# Editing a nanobody against a DUF3795 domain-containing protein

The nanobody covers a largely helical surface of its target, a DUF3795 domain-containing protein. Acidic side chains lie there among arginines and lysines, alongside a short loop and a tryptophan.

Target sequence: MNKKSPIKPILIAYCGMNCAICFGYLRKKNKCPGCRSRKNISKPNSCYKCKIVVCSKRNTNGYKFCFSCGRHCLRLKQLDKRYRTKYNMSMLENLADIKRLGIKKFVKNEIKRWTCKKCGGTICVHKKYCYSCGK

Starting nanobody: EVQLVESGGGLVQPGGSLRLSCVGSGRGLSRYRMGWYRQAPGQEPEFLARIRFNGFTDYADSVKGRFTISRDLAKSTVYLQMDYLKPEDTAVYYCNAEDVYEGSNAWGQGTQVTVSS

A model of the two together, with the target as the first chain:
Amino acid sequence: MNKKSPIKPILIAYCGMNCAICFGYLRKKNKCPGCRSRKNISKPNSCYKCKIVVCSKRNTNGYKFCFSCGRHCLRLKQLDKRYRTKYNMSMLENLADIKRLGIKKFVKNEIKRWTCKKCGGTICVHKKYCYSCGK
Amino acid sequence: EVQLVESGGGLVQPGGSLRLSCVGSGRGLSRYRMGWYRQAPGQEPEFLARIRFNGFTDYADSVKGRFTISRDLAKSTVYLQMDYLKPEDTAVYYCNAEDVYEGSNAWGQGTQVTVSS
Repeated sequence: MNKKSPIKPILIAYCGMNCAICFGYLRKKNKCPGCRSRKNISKPNSCYKCKIVVCSKRNTNGYKFCFSCGRHCLRLKQLDKRYRTKYNMSMLENLADIKRLGIKKFVKNEIKRWTCKKCGGTICVHKKYCYSCGK
Repeated sequence: EVQLVESGGGLVQPGGSLRLSCVGSGRGLSRYRMGWYRQAPGQEPEFLARIRFNGFTDYADSVKGRFTISRDLAKSTVYLQMDYLKPEDTAVYYCNAEDVYEGSNAWGQGTQVTVSS
């Protein structure tokens, strides 16, 4: 049993995505290192070239999260709509909570939300089940 | 835009319970994340509880274990169940609907909760 959650502040992406519940991070082979990692090896091509990760405004200003930009760009809105529709999860909602609560409290809440009650493993947002026990 | 009306406030003895309701009109609540706040005179508004788009709930530490947020989307209603009420819970309670996509908020006019012996 995995007694320690993989959900950590460094795995919460600029856009509000929790990389620790992403299939790319949870899979056994070719594991994505998270969006904040400078290692591009093992990132899916779509994540390597993600406009939010490579955003010059965010990088130049040192913003830790997109809520510091002050507006929701088209890419962020499109990403949020896809996740709300397909995966029942919202990046914009995460960003709002991180801004209000801070990253440490947000991570505590994400651990409660995404830890399997049955086995203590991590529920995958893309598969809707726990990657350790399959349910 | 969505319009919100709170109800269910009143006078209750310490240790008692109340259930607040917030009815939305104008638009259904499924597009919003719903929350409860309170404000005592001379104080800043205090976050209490939120139900996220996907149904996950968050609570302020001051009310965790005593308050429960829930919703009935078919009735366009969000609820706050308040148990083990204390004099410190005396305040005007506000319902909030946040559309994080549009960046807009709607607020109700509030309902008074008074906890006293």

All structures and binding effects here are computed predictions, not measurements. Residues are numbered sequentially along each chain, without an antibody numbering scheme. Each trial edits the incumbent, the best design so far.

## Trial 1: p.Arg31Lys/p.Arg52Gly/p.Asp58Leu

The predicted binding call for p.Arg31Lys/p.Arg52Gly/p.Asp58Leu is a loss. In the binder's CDR2, Arg52 forms salt bridges with target Glu93 and Asp97, and Asp58 pairs with target Arg113. CDR1 Arg31 only grazes target Arg84. The variant has no reliable pose. Removing the charge pairs is a plausible cause, though no edit is isolated, and the starting design stays.

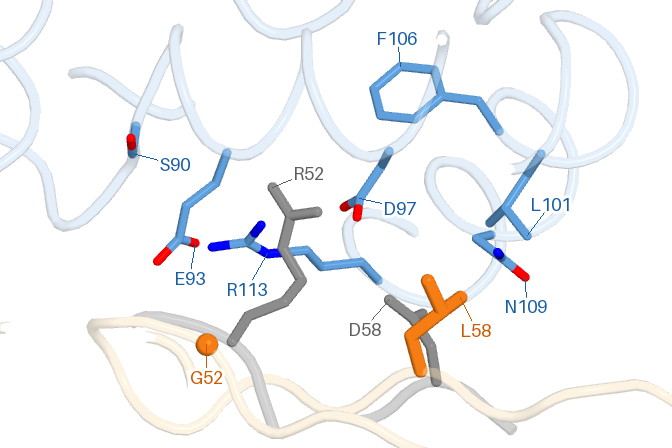
Binder edits p.Arg52Gly/p.Asp58Leu near target Glu93, Asp97 and Arg113, with old side chains gray, new ones orange and target residues blue. Only one of the repeated predictions is pictured each time, with dashes for its possible hydrogen bonds; only those that persist from model to model count as bonds in the text.

## Trial 2: p.Arg31Phe/p.Asp58Glu/p.Asn105Glu

The short version for p.Arg31Phe/p.Asp58Glu/p.Asn105Glu: likely worse binding. The binder gains a ring at the edge of the site, a longer acid opposite target Arg113, and a charge at CDR3 position 105, which has no persistent target contact in the incumbent. The variant cannot be placed with confidence, so the cause remains open. None of these edits is kept.

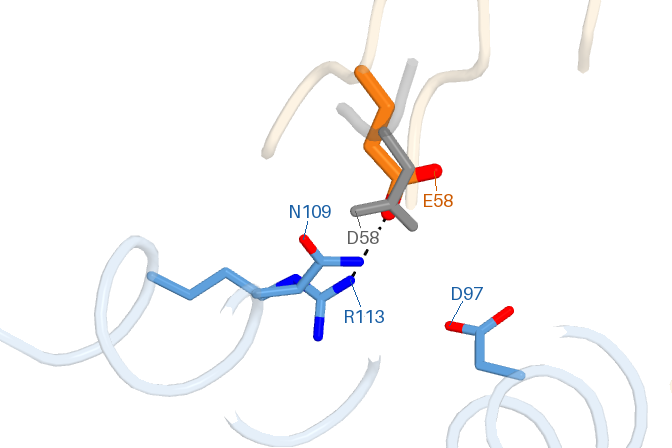
Binder edit p.Asp58Glu beside target Asp97, Asn109 and Arg113.

## Trial 3: p.Arg33Asn

Introducing p.Arg33Asn is predicted to raise binding. CDR1 Arg33 rests against target Glu93 and pairs with target Asp97, but it also brings positive charge close to target Arg100. The shorter, neutral asparagine hydrogen-bonds to target Glu93. Relief from repulsion or crowding may outweigh the lost salt bridge, even as binder Arg52 gives up some packing and its hydrogen bond to target Asn94. This variant becomes the incumbent.

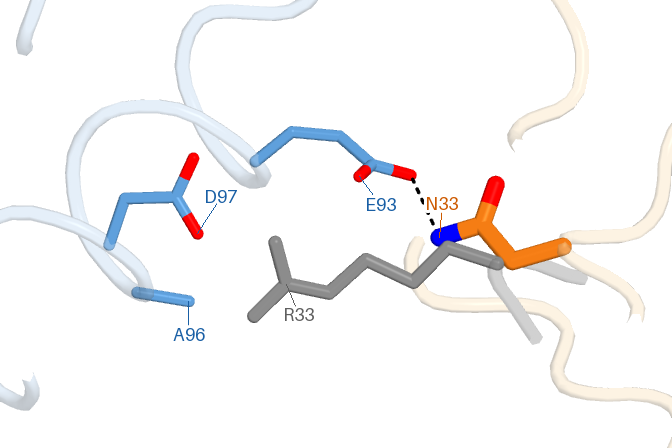
Binder edit p.Arg33Asn with target Glu93, Ala96 and Asp97.

## Trial 4: p.Phe56Tyr

The computed binding call for p.Phe56Tyr is a large loss. CDR2 Phe56 lies against target Arg113 and Trp114. Tyrosine adds only a hydroxyl, yet no dependable pose emerges. Perhaps the ring's tip has little room or no good partner for a polar group. The incumbent keeps Phe56.

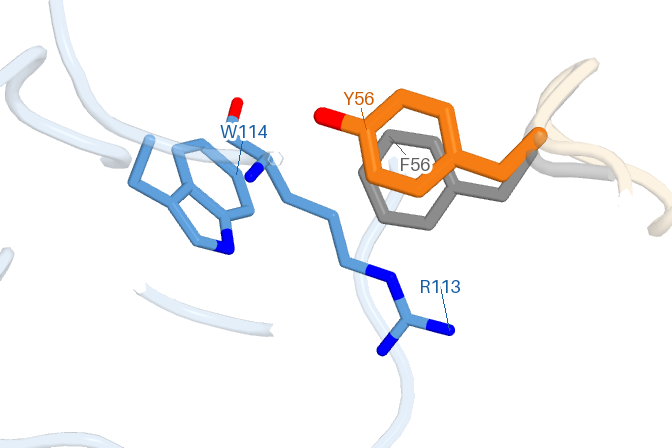
Binder edit p.Phe56Tyr, laid onto the incumbent's pose, beside target Arg113 and Trp114.

## Trial 5: p.Arg52Trp/p.Asn54Ile/p.Tyr101Ile

In short, p.Arg52Trp/p.Asn54Ile/p.Tyr101Ile is expected to bind far worse. Hydrophobic replacements cannot reproduce binder Arg52's salt bridges or the hydrogen bond from CDR2 Asn54 to the backbone of target Asn88. CDR3 also loses the ring that leans on target Lys77 and Lys81. Without a credible pose, the three effects cannot be separated. The incumbent stands.

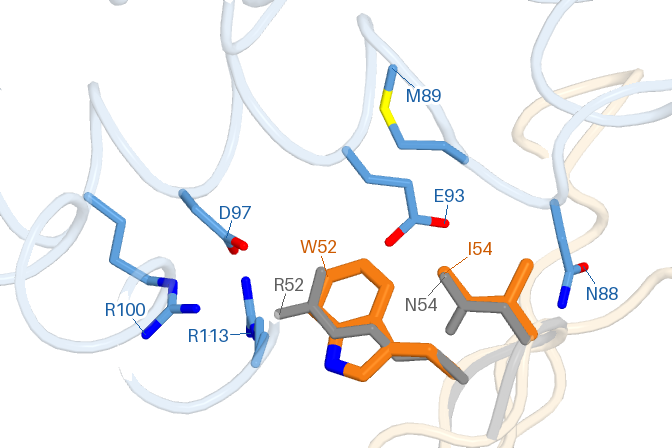
Binder edits p.Arg52Trp/p.Asn54Ile, overlaid on the incumbent's pose, near target Asn88, Glu93 and Asp97.

## Trial 6: p.Arg52Ser

Introducing p.Arg52Ser is predicted to lower binding sharply. Serine has neither the reach nor the charge to bridge target Glu93 and Asp97, and the variant finds no convincing placement. This single edit suggests that binder Arg52 anchors the interface, despite the nearby positive charges of target Arg100 and Arg113. The arginine stays.

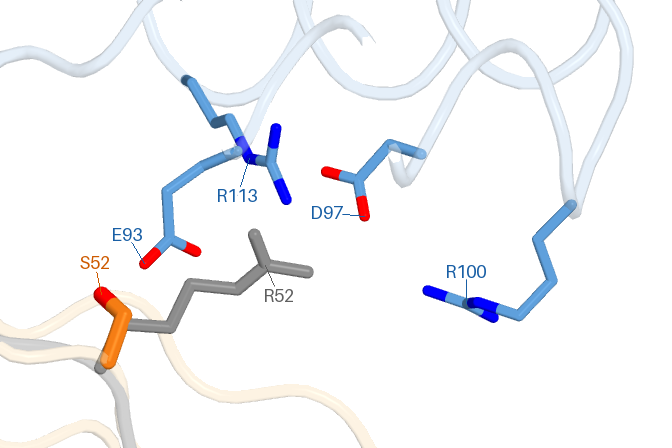
Binder edit p.Arg52Ser, superimposed on the incumbent's pose, with target Glu93, Asp97, Arg100 and Arg113.

## Trial 7: p.Phe53Glu

The modelled binding call for p.Phe53Glu is a large loss. CDR2 Phe53 nestles among target Arg84, Asn88, Met89, Ser90 and Glu93. Glutamate removes that broad ring surface and would put a negative charge near target Glu93. Either could explain why no reliable complex is predicted. The edit is dropped.

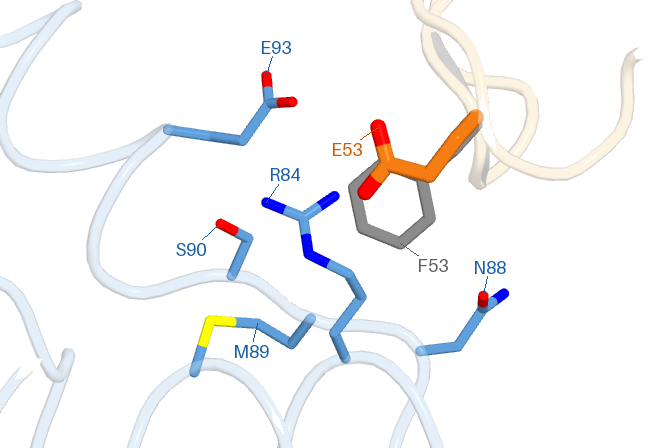
Binder edit p.Phe53Glu, laid onto the incumbent's pose, among target Arg84, Asn88, Met89, Ser90 and Glu93.

## Trial 8: p.Asp58Glu

The short version for p.Asp58Glu: likely no change in binding. Binder Asp58 forms a salt bridge with target Arg113, whereas the longer glutamate only brushes target Arg100 and Arg113. That bridge therefore seems dispensable, which hints that the other edits matter more in trial 2, although the background differs. The incumbent retains Asp58.

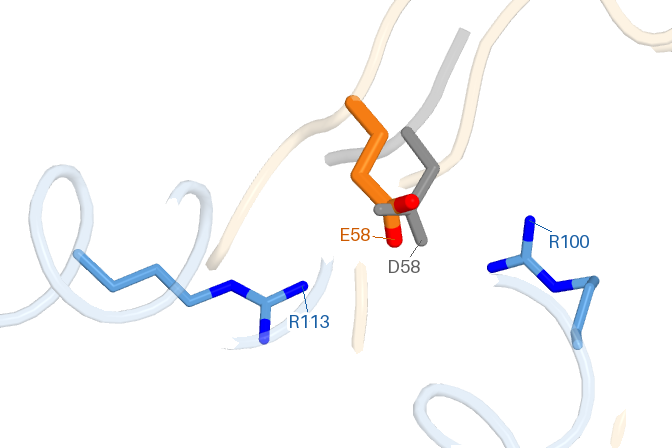
Binder edit p.Asp58Glu near target Arg100 and Arg113.

## Trial 9: p.Asn33Arg/p.Arg52Gly/p.Asn54Tyr

Introducing p.Asn33Arg/p.Arg52Gly/p.Asn54Tyr is expected to lower binding greatly. It reverses trial 3, removes binder Arg52's salt bridges and puts a bulky ring where binder Asn54 meets the backbone of target Asn88. The resulting pose is uncertain. Trial 6 suggests that losing the arginine could suffice, but the other edits may contribute. The incumbent is unchanged.

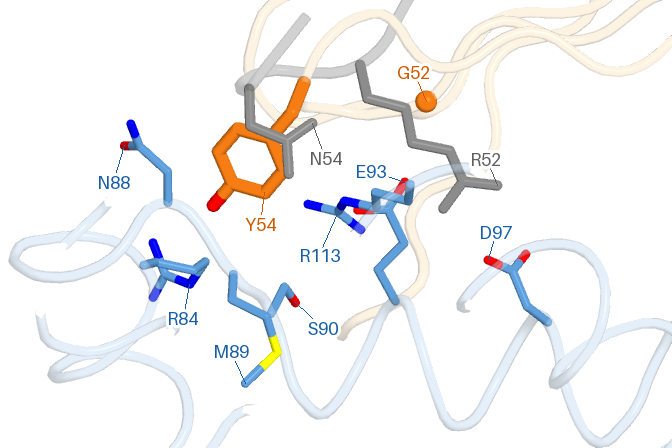
Binder edits p.Arg52Gly/p.Asn54Tyr with target Asn88, Glu93, Asp97 and Arg113.

## Trial 10: p.Asn33Gly

The predicted binding call for p.Asn33Gly is a gain. Glycine gives up the hydrogen bond to target Glu93 and hardly reaches that residue. Elsewhere, binder Arg50 gains a salt bridge to target Glu93, and framework Phe47 settles against target Arg100 and Leu101. Removing the side chain may let its neighbours fit better. Gly33 is carried forward.

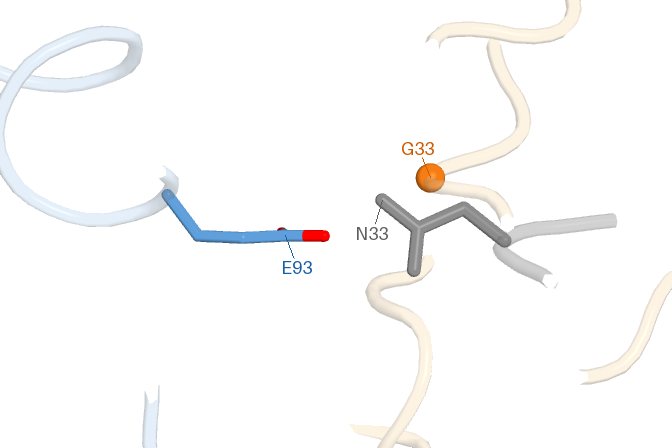
Binder edit p.Asn33Gly opposite target Glu93.

## Trial 11: p.Tyr101Arg

In brief, p.Tyr101Arg is expected to bind about as well as the incumbent. CDR3 Tyr101 contacts target Lys77 and Leu92, while arginine lies along target Arg84. The new packing, despite the like charges, may roughly replace the old. The incumbent keeps its tyrosine.

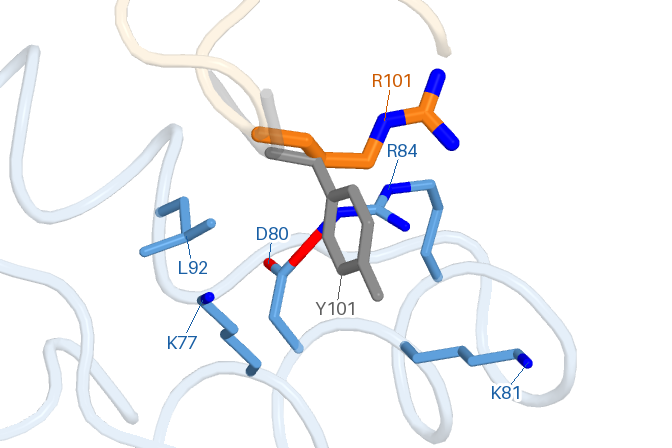
Binder edit p.Tyr101Arg among target Lys77, Arg84 and Leu92.

## Trial 12: p.Arg52Ser/p.Phe56Tyr/p.Tyr101Arg

Introducing p.Arg52Ser/p.Phe56Tyr/p.Tyr101Arg is predicted to lower binding. Binder Ser52 merely skims target Glu93, without arginine's salt bridges or hydrogen bond to target Asn94. Binder Tyr56 holds target Arg113 but loses target Trp114, and binder Arg101 again meets target Arg84.

The CDR2 edits are the likelier causes, given trials 4 and 6. The contacts do not explain why the loss is milder here than for either alone in the Asn33 background. The incumbent stands.

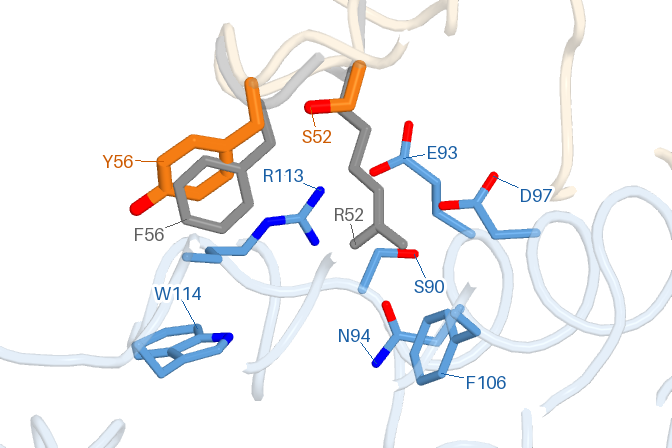
Binder edits p.Arg52Ser/p.Phe56Tyr near target Glu93, Asn94, Asp97, Arg113 and Trp114.

## Trial 13: p.Phe56Leu

The computed binding call for p.Phe56Leu is a large loss. Leucine still touches target Arg113 but, like tyrosine in trial 12, loses target Trp114. Hydrophobicity alone appears insufficient: this spot seems to favor a flat ring with a nonpolar tip. Binder Phe56 stays.

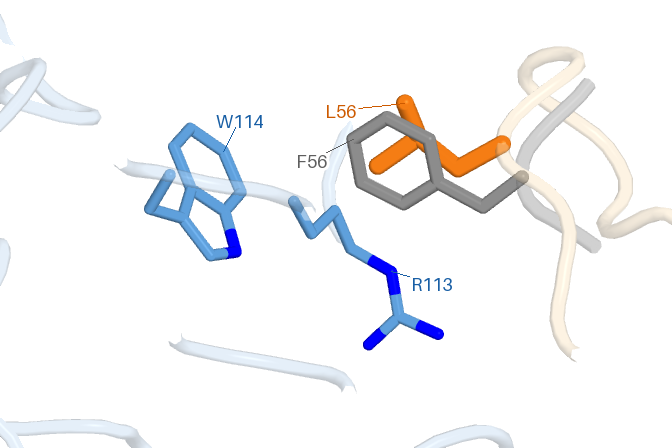
Binder edit p.Phe56Leu beside target Arg113 and Trp114.

## Trial 14: p.Arg52Glu/p.Phe53Tyr/p.Asn54Leu

The short version for p.Arg52Glu/p.Phe53Tyr/p.Asn54Leu: likely much worse binding. Binder Glu52 would face target Glu93 and Asp97 with their own charge. Next to it in CDR2, the closely surrounded ring at 53 gains a hydroxyl and the side chain at 54 loses its ability to hydrogen-bond. Repulsion is a reasonable inference, but there is no trustworthy pose to check. All three edits are dropped.

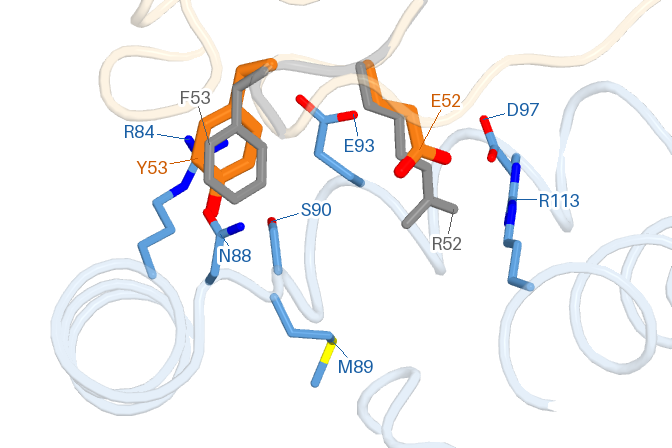
Binder edits p.Arg52Glu/p.Phe53Tyr, overlaid on the incumbent's pose, with target Arg84, Asn88, Glu93 and Asp97.

## Trial 15: p.Gly33Ile/p.Tyr101Arg/p.Glu102Arg

Introducing p.Gly33Ile/p.Tyr101Arg/p.Glu102Arg is predicted to raise binding. Binder Ile33 presses against target Glu93, and binder Arg101 contacts target Leu92 while sitting near target Arg84. CDR3 position 102 makes no lasting contact before or after.

Binder Phe53 gains a backbone hydrogen bond to target Glu93, and binder Asn54 regains packing with target Asn88, while the contacts acquired in trial 10 disappear. A snugger fit around target Glu93 may help, but no single edit can take the credit. All three enter the incumbent.

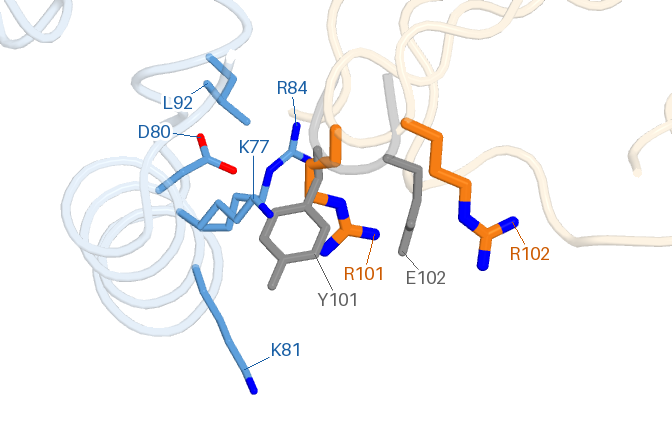
Binder edits p.Tyr101Arg/p.Glu102Arg with target Lys77, Asp80, Arg84 and Leu92.

## Trial 16: p.Ile33Asn

The modelled binding call for p.Ile33Asn is a large loss. Asparagine trades packing against target Glu93 for a hydrogen bond to it. As in trial 3, binder Arg52 loses its own packing with target Glu93 and its hydrogen bond to target Asn94. Asparagine thus beats arginine at binder position 33 but trails glycine and isoleucine, possibly because a polar group there unsettles binder Arg52. Ile33 remains.

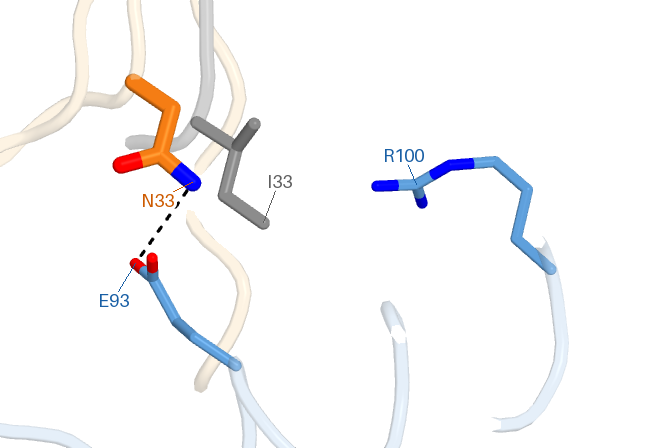
Binder edit p.Ile33Asn near target Glu93 and Arg100.

## Trial 17: p.Asn54Arg

Put briefly, p.Asn54Arg is expected to bind far worse. Arginine stretches across target Asn88 and Trp114 but lacks asparagine's hydrogen bond to the target backbone. The extra contact apparently cannot replace a short, well-aimed polar interaction. The incumbent keeps Asn54.

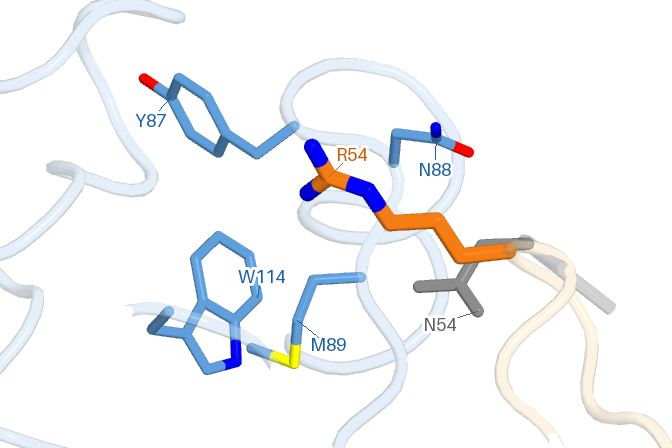
Binder edit p.Asn54Arg among target Tyr87, Asn88, Met89 and Trp114.

## Trial 18: p.Ile33Arg/p.Thr57Ala/p.Arg101Tyr

Introducing p.Ile33Arg/p.Thr57Ala/p.Arg101Tyr is predicted to lower binding steeply. Binder Arg33 bridges target Glu93 and Asp97 but again approaches target Arg100. CDR2 Ala57 loses threonine's faint contact with target Arg113, and binder Tyr101 meets target Lys77 and makes a backbone hydrogen bond with target His72. Meanwhile, binder Phe53 loses contact with target Asn88 and Met89. Repulsion and poorer ring packing may outweigh the added polar contacts, though the edits are not separated. The incumbent holds.

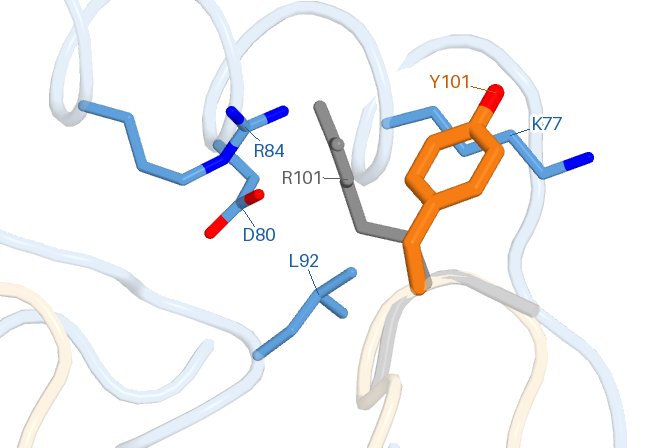
Binder edit p.Arg101Tyr with target Lys77, Asp80, Arg84 and Leu92.

## The final design and what the target favors

The best design comes from trial 15. It differs from the start by p.Arg33Ile/p.Tyr101Arg/p.Glu102Arg and is predicted to bind far better, with a confidently modelled interface.

Final nanobody: EVQLVESGGGLVQPGGSLRLSCVGSGRGLSRYIMGWYRQAPGQEPEFLARIRFNGFTDYADSVKGRFTISRDLAKSTVYLQMDYLKPEDTAVYYCNAEDVRRGSNAWGQGTQVTVSS

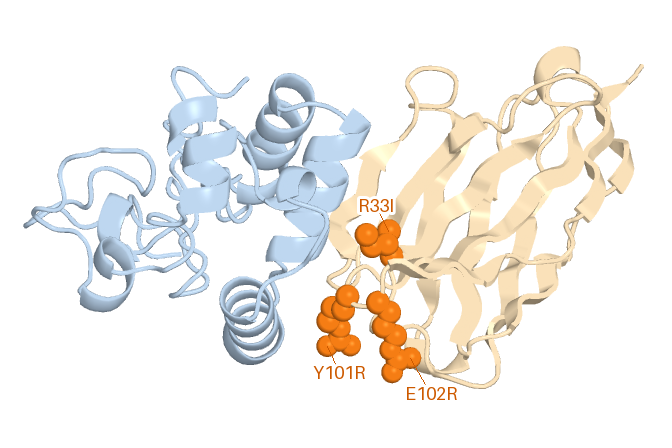
The final complex, with the target pale blue, the binder pale orange and side chains that differ from the start shown as orange spheres.

The predictions favor a binder whose CDR2 carries the interface. Binder Arg52 supplies a long, positive side chain for target Glu93 and Asp97. Binder Phe53 sets a ring against the target loop from Asn88 to Ser90, and binder Asn54 offers a small amide to that loop's backbone. Binder Phe56 spans target Arg113 and Trp114, a role that neither tyrosine nor leucine fills.

In CDR1, the predictions favor a nonpolar residue at position 33, facing target Glu93. Isoleucine and glycine each outperform asparagine, although they are never compared with each other in isolation. Binder positions 58 and 101 tolerate the single substitutions tried, and the separate contribution of binder Arg102 is unknown.

The changes to avoid, by these predictions, are removing or reversing the binder's charge at 52, putting an acid at 53 or a bulky residue at 54, altering the ring at 56, and returning arginine to 33. An added salt bridge or hydrogen bond appears to be worth little here if it disturbs the fit of CDR2.